Mutating a minibinder against a hemerythrin domain protein

The target was a hemerythrin domain-containing protein from Propionibacteriales, and the binder was a helical minibinder of 78 residues.

Target sequence: MDEHFEMLDLSGDIRHCLVSGDHRRAARLLDVLGDRLAPHARREERGIFAALREKDEFVEELRGLEEEHAAFDEILAGLDPGTTDFPGRVLALLDDLSLHIDRENLGIFPIAVVTLGASGWDLVAEAGEEGAVGVSQAHRG

Starting binder: PFFEFKRIVLRALRESGDPREEFARRSFEEIERFFALMEDNADFVFNLFLKLIEKGEDPREVFFFFLFFFLYYALRRQ

Predicted complex (target, then binder):
Amino acid sequence: MDEHFEMLDLSGDIRHCLVSGDHRRAARLLDVLGDRLAPHARREERGIFAALREKDEFVEELRGLEEEHAAFDEILAGLDPGTTDFPGRVLALLDDLSLHIDRENLGIFPIAVVTLGASGWDLVAEAGEEGAVGVSQAHRG
Amino acid sequence: PFFEFKRIVLRALRESGDPREEFARRSFEEIERFFALMEDNADFVFNLFLKLIEKGEDPREVFFFFLFFFLYYALRRQ
């Protein structure tokens, strides 16, 4: 859960950069976001998603979330701040990420606790494992 | 699926004499406001919980687990 809030905070910073016209800074923050999102997505796929799939539960819903992970990877890799559609593509990505995080925090994470019990709590905590390096800027506290 | 979930949970609380029924009613008001313009997300979330109930989970337990995550998430989002 903590990594989700950190990614949402980054998303807000990126939106602000776009509003201010600072596309160079937006692109740098998108690199930070991608560096945080890819490992986080892998932890979810290997942890919570794998555990739920092992019980043969919610397979269709999990496939959808995994497809969104792959789509985020592809979109981030294909963004070019020199293109005219860059701001629009970034805003669409950030909107989709916010909705994706909502579905995980309010859907899949509680489902895992109910379905998996004590293991579910451990897996939810593991999915939210600290990725503070990208948010903890040098010279902050 | 939101209103079906709400109806099932509140019925279970009332029929069991659970003292948390009024708290759940007020909590559903907050949940409904959060999802008001996010119908697709509401459908995703509450269809998951309806599937748990169909498999035999106690609707009251399912709801209060959801509510724990909702309150934590909603407080941090505000």
């Amino acid at each position: 859960m903590d990594e989700h809030f950190e990614m949402l905070d980054l998303s807000g910073d990126i939106r602000h950069c776009l509003v201010s016209g600072d596309h160079r800074r937006a692109a740098r923050l998108l690199d930070v976001l991608g560096d945080r999102l890819a490992p986080h997505a892998r932890r979810e796929e290997r942890g919570i998603f794998a555990a739920l799939r092992e019980k043969d539960e919610f397979v269709e819903e999990l496939r959808g979330l995994e497809e969104e992970h792959a789509a985020f990877d592809e979109i981030l890799a294909g963004l070019d701040p020199g293109t005219t559609d860059f701001p629009g593509r970034v805003l669409a990505l950030l909107d989709d990420l916010s909705l994706h995080i909502d579905r995980e925090n309010l859907g899949i994470f509680p489902i895992a606790v109910v379905t998996l019990g004590a293991s579910g709590w451990d897996l939810v905590a593991e999915a939210g494992e600290e990725g503070a390096v990208g948010v903890s800027q040098a010279h902050r506290g | 699926p939101f209103f079906e979930f709400k109806r099932i949970v509140l019925r279970a609380l009332r029929e069991s004499g659970d003292p948390r029924e009024e708290f759940a009613r007020r909590s559903f008001e907050e949940i409904e406001r959060f999802f008001a313009l996010m119908e697709d997300n509401a459908d995703f979330v509450f269809n998951l919980f309806l599937k748990l109930i169909e498999k035999g989970e106690d609707p009251r337990e399912v709801f209060f687990f959801f509510l724990f995550f909702f309150l934590y998430y909603a407080l941090r989002r505000q």

The site was mostly helical. It included a hydrophobic stretch from target Leu106 to Val114, with Leu99, Asp102 and Arg103 just before it, flanked by Phe58, Glu61 and Leu65 in one patch and Phe5 in another. All structures and outcomes here were computed rather than measured, with each mutation judged from a prediction of the complex. Every round began from the running best, initially the starting binder.

Round 1. Mutating binder phenylalanine 44 to isoleucine, in helix 3, put the design far behind in the prediction. The ring had rested against target Glu61, Leu65, Arg103 and Ile108, whereas isoleucine only grazed Glu61 and Arg103. Binder Asn41 also lost its hydrogen bonds to target Arg103 and the Leu99 backbone, suggesting that the ring supported its polar neighbour too.

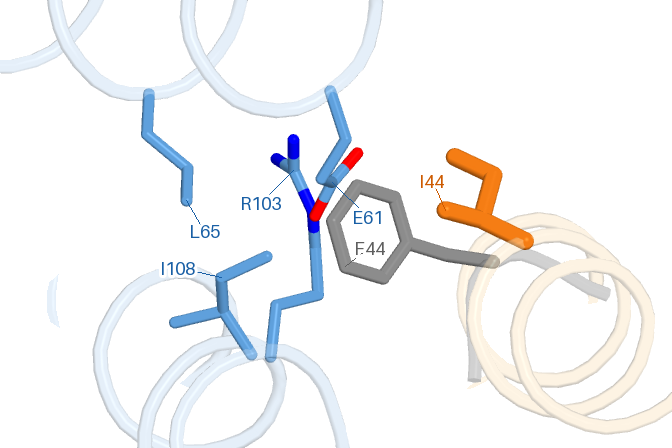
Phenylalanine 44 (old side chain, gray) to isoleucine (new, orange), with target Glu61, Leu65, Arg103 and Ile108 in blue. Only one of the repeated predictions is pictured each time, with dashes for its possible hydrogen bonds; the description keeps to bonds found in a majority of the models.

Round 2. Changing binder valine 45 to tyrosine, in helix 3, left the ranking about level. Tyrosine kept valine's contacts with target Leu106 and Gly107, reached Asp102 and Arg103, and hydrogen-bonded to the Arg103 backbone. Binder Asn41 lost its packing and its bond to target Leu99, so gains and losses may have cancelled. Valine stayed.

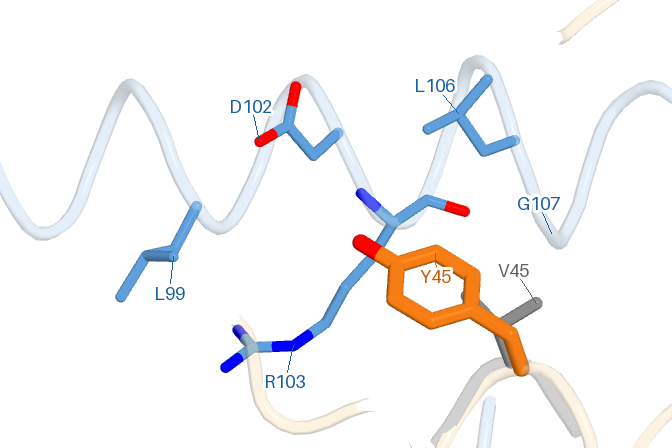
Valine 45 to tyrosine, beside target Asp102, Arg103, Leu106 and Gly107.

Round 3. Binder leucine 52 to phenylalanine, in helix 3, was predicted to destabilize the complex severely. The ring retained target Ile111 and Val114 but lost Phe58, and binder Glu57 came away from target Val114. The extra bulk probably fitted this hydrophobic patch less well.

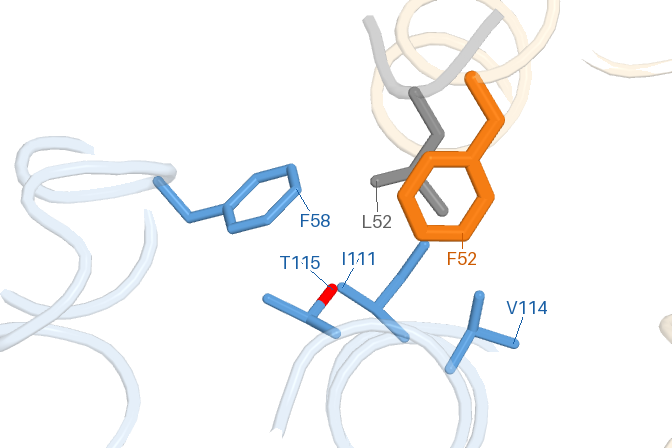
Leucine 52 to phenylalanine, with target Phe58, Ile111, Val114 and Thr115.

Round 4. The mutation of binder phenylalanine 69 to isoleucine, in helix 4, ranked about the same and was not kept. Phenylalanine had touched target Met1, Phe109, Pro110, Val113, Trp121 and Val124, while isoleucine reached only Pro110, which binder Phe65 now met too. The ring's broad contact apparently brought little net benefit.

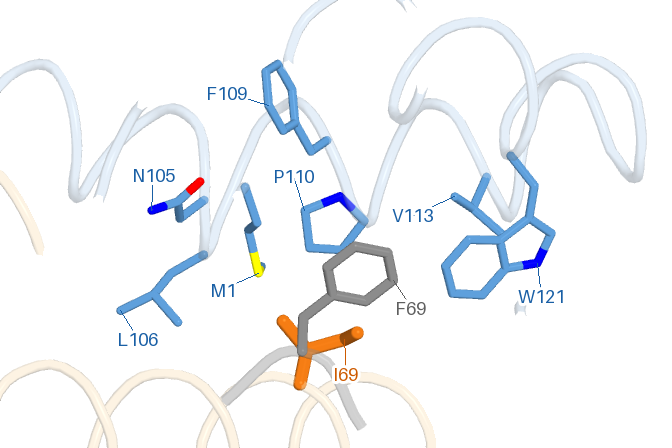
Phenylalanine 69 to isoleucine, near target Met1, Phe109, Pro110, Val113 and Trp121.

Round 5. Taking binder asparagine 41 to tryptophan, in helix 3, gave a design that ranked worse. Asparagine had lain against target Leu99 and Arg103, hydrogen-bonding to Arg103 and the Leu99 backbone. Tryptophan exchanged all this for contact with target Asp102. A compact amide, able to donate and accept hydrogen bonds, seemed the better match.

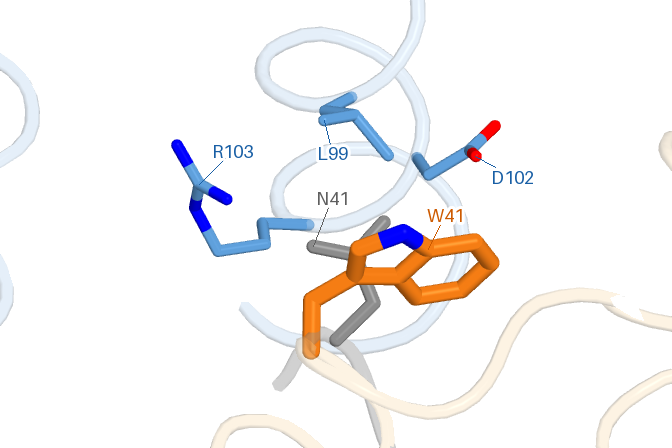
Asparagine 41 to tryptophan, with target Leu99, Asp102 and Arg103.

Round 6. Binder phenylalanine 70 to methionine, in helix 4, came out behind in the prediction. Both side chains touched target Leu106, but binder Val45 lost contact with target Gly107. A flat, rigid ring may have seated the target leucine better than a flexible chain.

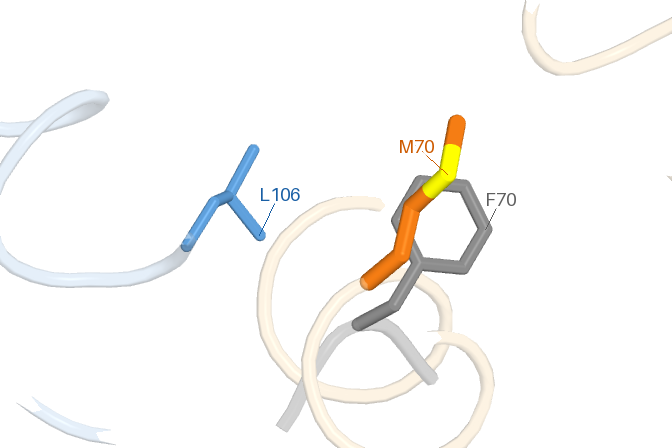
Phenylalanine 70 to methionine, next to target Leu106.

Round 7. Changing binder phenylalanine 69 to serine, in helix 4, was predicted to stabilize the complex, and this became the running best. Serine gave up the ring's broad contact and only brushed target Asn105, Leu106 and Pro110. Binder Phe65 gained target Pro110, while binder Phe68 left target Trp121 and binder Tyr72 lost its hydrogen bond to target Asp2. Isoleucine had produced the same Phe65 contact without benefit, so serine's small size or polarity may have made the difference.

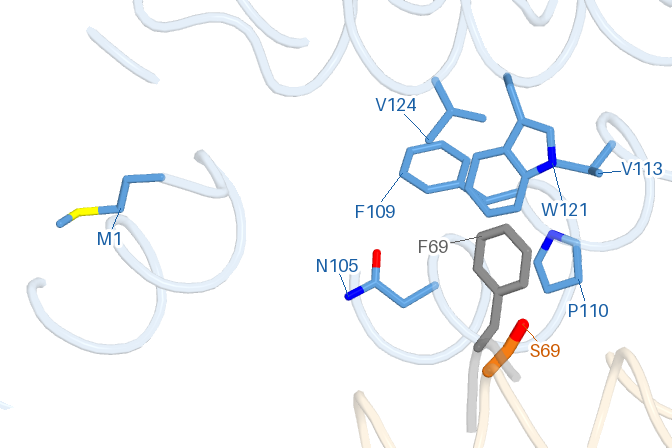
Phenylalanine 69 to serine, near target Met1, Asn105, Phe109, Pro110 and Trp121.

Round 8. Mutating binder phenylalanine 65 to threonine, in helix 4, made little difference to the prediction. Threonine still reached target Pro110, Val113 and Val114, so a ring seemed unnecessary there. Among other shifts, binder Leu52 gained target Thr115, and binder Lys55 lost its salt bridge to target Glu57. The running best kept Phe65.

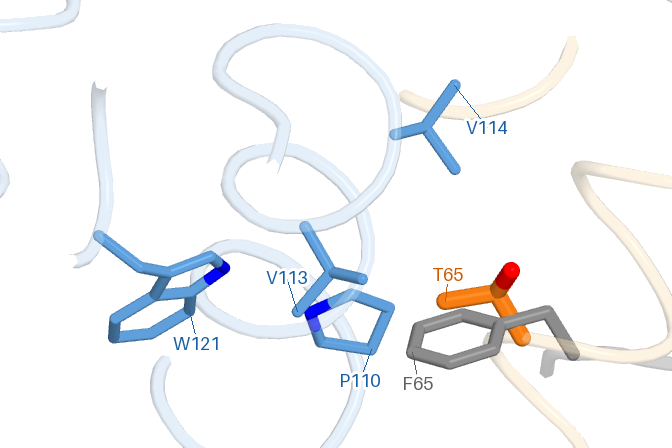
Phenylalanine 65 to threonine, with target Pro110, Val113, Val114 and Trp121.

Round 9. Binder glutamate 57 to lysine, in the loop between helices 3 and 4, ranked about level and was not carried forward. Lysine leaned on target Val114 as glutamate had. Both offer methylene groups ahead of a charged tip, and the sign of that charge appeared unimportant.

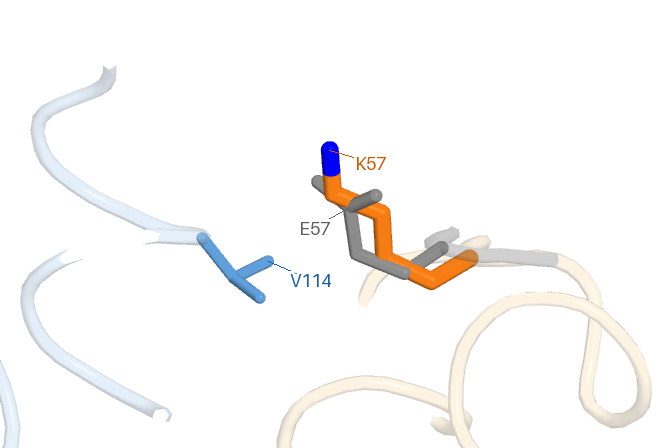
Binder glutamate 57 to lysine, beside target Val114.

Round 10. In the same loop, binder glutamate 57 to histidine ranked worse. Contact with target Val114 persisted, but binder Phe65 lost target Pro110. The stiffer ring may have shifted how the neighbouring helix settled.

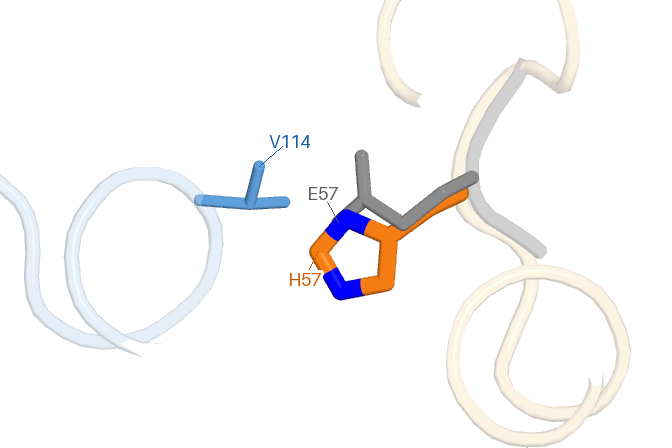
Binder glutamate 57 to histidine, beside target Val114.

Round 11. Taking binder phenylalanine 35 to asparagine, in helix 2, was predicted to destabilize the complex greatly. Phenylalanine had covered part of target Leu106, whereas asparagine found no lasting partner. Binder Met38 switched from target Leu99 to Leu106, which apparently could not make up for replacing a large hydrophobic group with a short polar one.

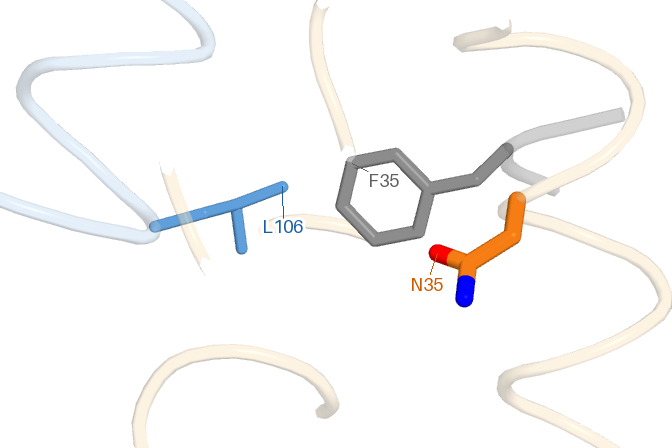
Phenylalanine 35 to asparagine, with target Leu106.

Round 12. The mutation of binder arginine 76 to methionine, in helix 4, came out about even, and arginine stayed. Each lay against target Phe5. The starting salt bridge from this arginine to target Asp2 was already absent in the running best, so a flexible uncharged chain could plausibly do the same job.

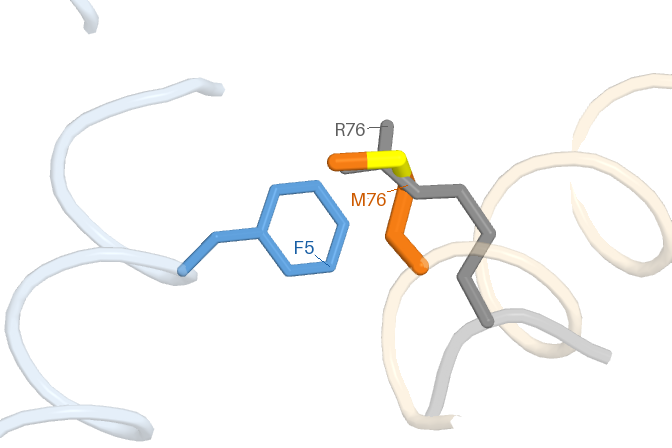
Arginine 76 to methionine, next to target Phe5.

Round 13. Binder arginine 76 to phenylalanine ranked far worse. It too touched target Phe5, and the unchanged contacts did not explain the drop. Since methionine was tolerated, the ring's shape was a likelier cause than the missing charge.

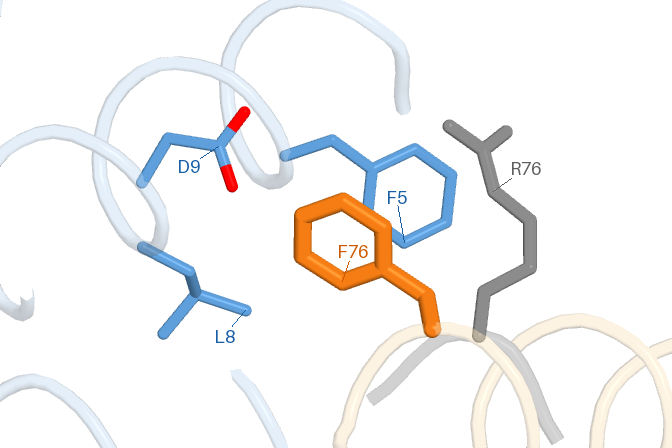
Arginine 76 to phenylalanine, with target Phe5, Leu8 and Asp9.

Round 14. Changing binder glutamate 57 to leucine, in the loop, left the design behind in the prediction. Although hydrophobic, leucine made only glancing contact with target Val114. Binder Tyr72 and Tyr73 lost target Phe5 and Ile101, respectively, which may have outweighed a regained salt bridge between binder Arg76 and target Asp2.

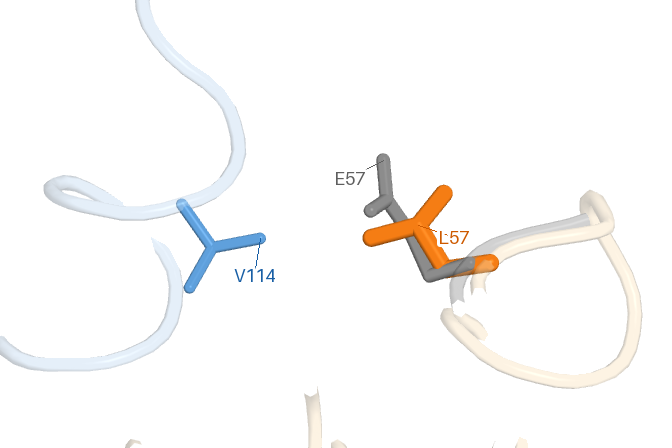
Binder glutamate 57 to leucine, near target Val114.

Round 15. Binder glutamate 57 to valine came out far behind in the prediction. Valine still met target Val114, but binder Phe65 lost target Pro110, as it had with histidine. Taken together, the variants suggested that this loop position preferred a long, flexible, charged side chain.

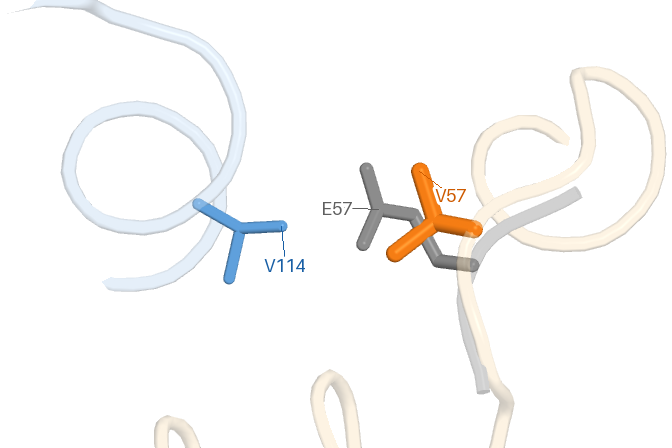
Binder glutamate 57 to valine, near target Val114.

Round 16. Mutating binder lysine 55 to asparagine, in helix 3, was predicted to destabilize the complex. Its salt bridge with target Glu57 became a hydrogen bond. Lysine's reach and positive charge probably suited that carboxylate better than a short neutral amide.

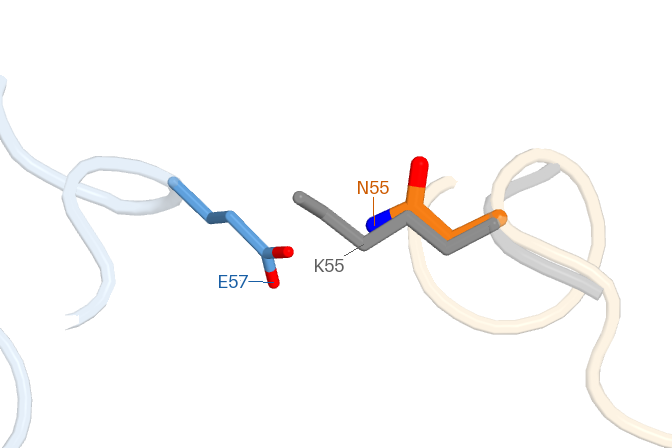
Lysine 55 to asparagine, with target Glu57.

Round 17. The mutation of binder leucine 48 to lysine, in helix 3, ranked far worse. Leucine had nestled among target Phe58, Glu61, Gly107, Ile108 and Ile111. The variant could not be placed reliably on the target, so its contacts were unknown. The cost of burying a charge in mostly nonpolar surroundings was a plausible cause.

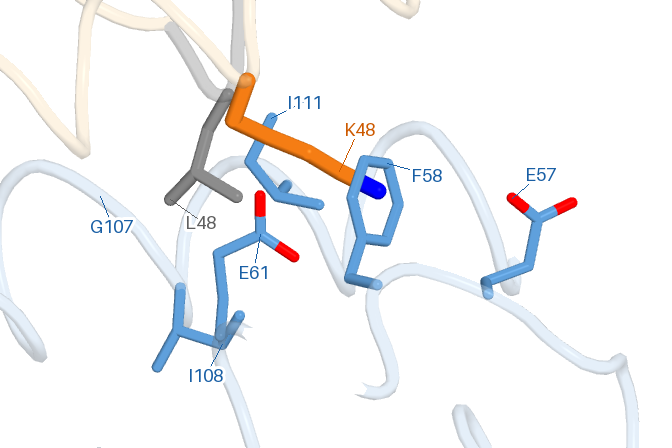
Leucine 48 to lysine, overlaid on the earlier design's pose, with target Phe58, Glu61, Gly107, Ile108 and Ile111.

Round 18. Binder phenylalanine 70 to valine, in helix 4, was predicted to destabilize the complex sharply. Valine still touched target Leu106, but binder Tyr73 lost target Ile101 and binder Arg77 lost a hydrogen bond to target Ser98. Valine's drop exceeded methionine's, suggesting that size and reach mattered here.

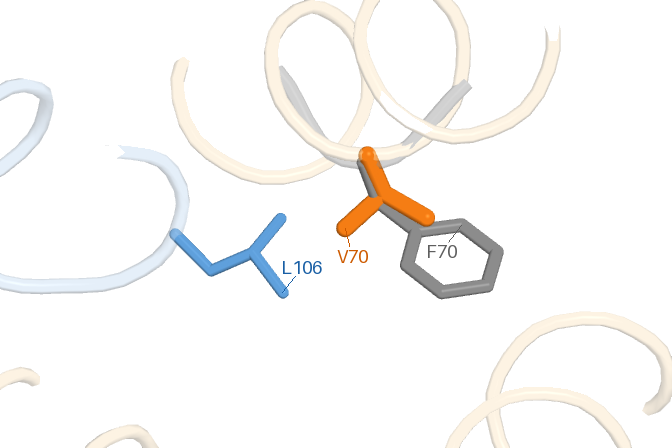
Phenylalanine 70 to valine, next to target Leu106.

Round 19. Changing binder leucine 75 to proline, in helix 4, came out ahead in the prediction and was kept. Neither residue made sustained contact with the target. Binder Asn41 gained a hydrogen bond to target Asp102 and binder Tyr73 gained one to that residue's backbone, while binder Arg77 lost its bond to target Ser98. Proline usually disrupts helices, but this near the chain's end it may have helped indirectly by reshaping the last turn.

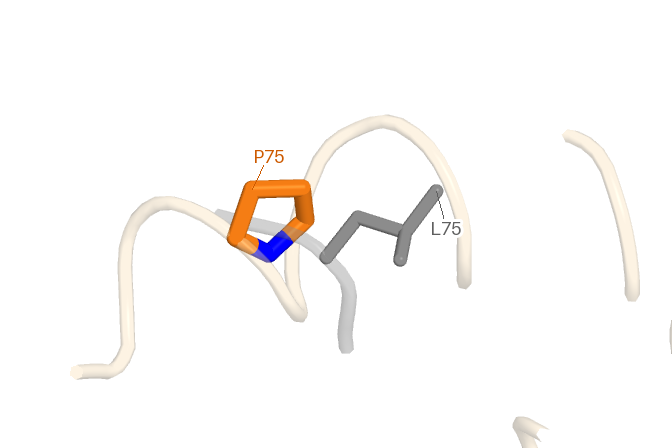
Leucine 75 to proline, with no target residue near enough to be drawn.

The best design overall combined phenylalanine 69 to serine with leucine 75 to proline. It ranked far better than the start, and its interface was predicted with confidence.

Final binder: PFFEFKRIVLRALRESGDPREEFARRSFEEIERFFALMEDNADFVFNLFLKLIEKGEDPREVFFFFLFSFLYYAPRRQ

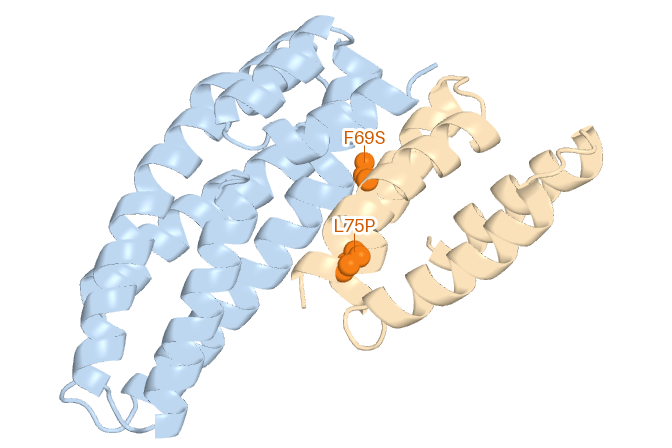
The final complex, with the target pale blue, the binder pale orange and the side chains that differ from the start as orange spheres.

Against this target, the predictions favored generous hydrophobic cover for target Leu106, supplied by binder Phe35 and Phe70 alongside the unmutated Phe34. Along binder helix 3, they favored an aromatic ring at 44 and leucines at 48 and 52. Polar contacts complemented this packing, with binder Asn41 bonding to target Leu99, Asp102 and Arg103, and binder Lys55 pairing with target Glu57. Binder Tyr73 and Arg77 also engaged target Asp102, although neither was varied.

Elsewhere on the binder, the predictions preferred a small polar serine at 69, proline at 75, a long charged residue of either sign at 57 and a flexible chain at 76. Tyrosine at 45 and threonine at 65 were tolerated. The changes to avoid were smaller side chains at 35, 44 or 70, a charge at 48, a short neutral residue at 55, bulky rings at 41, 52 or 76, and histidine or branched hydrophobic residues at 57.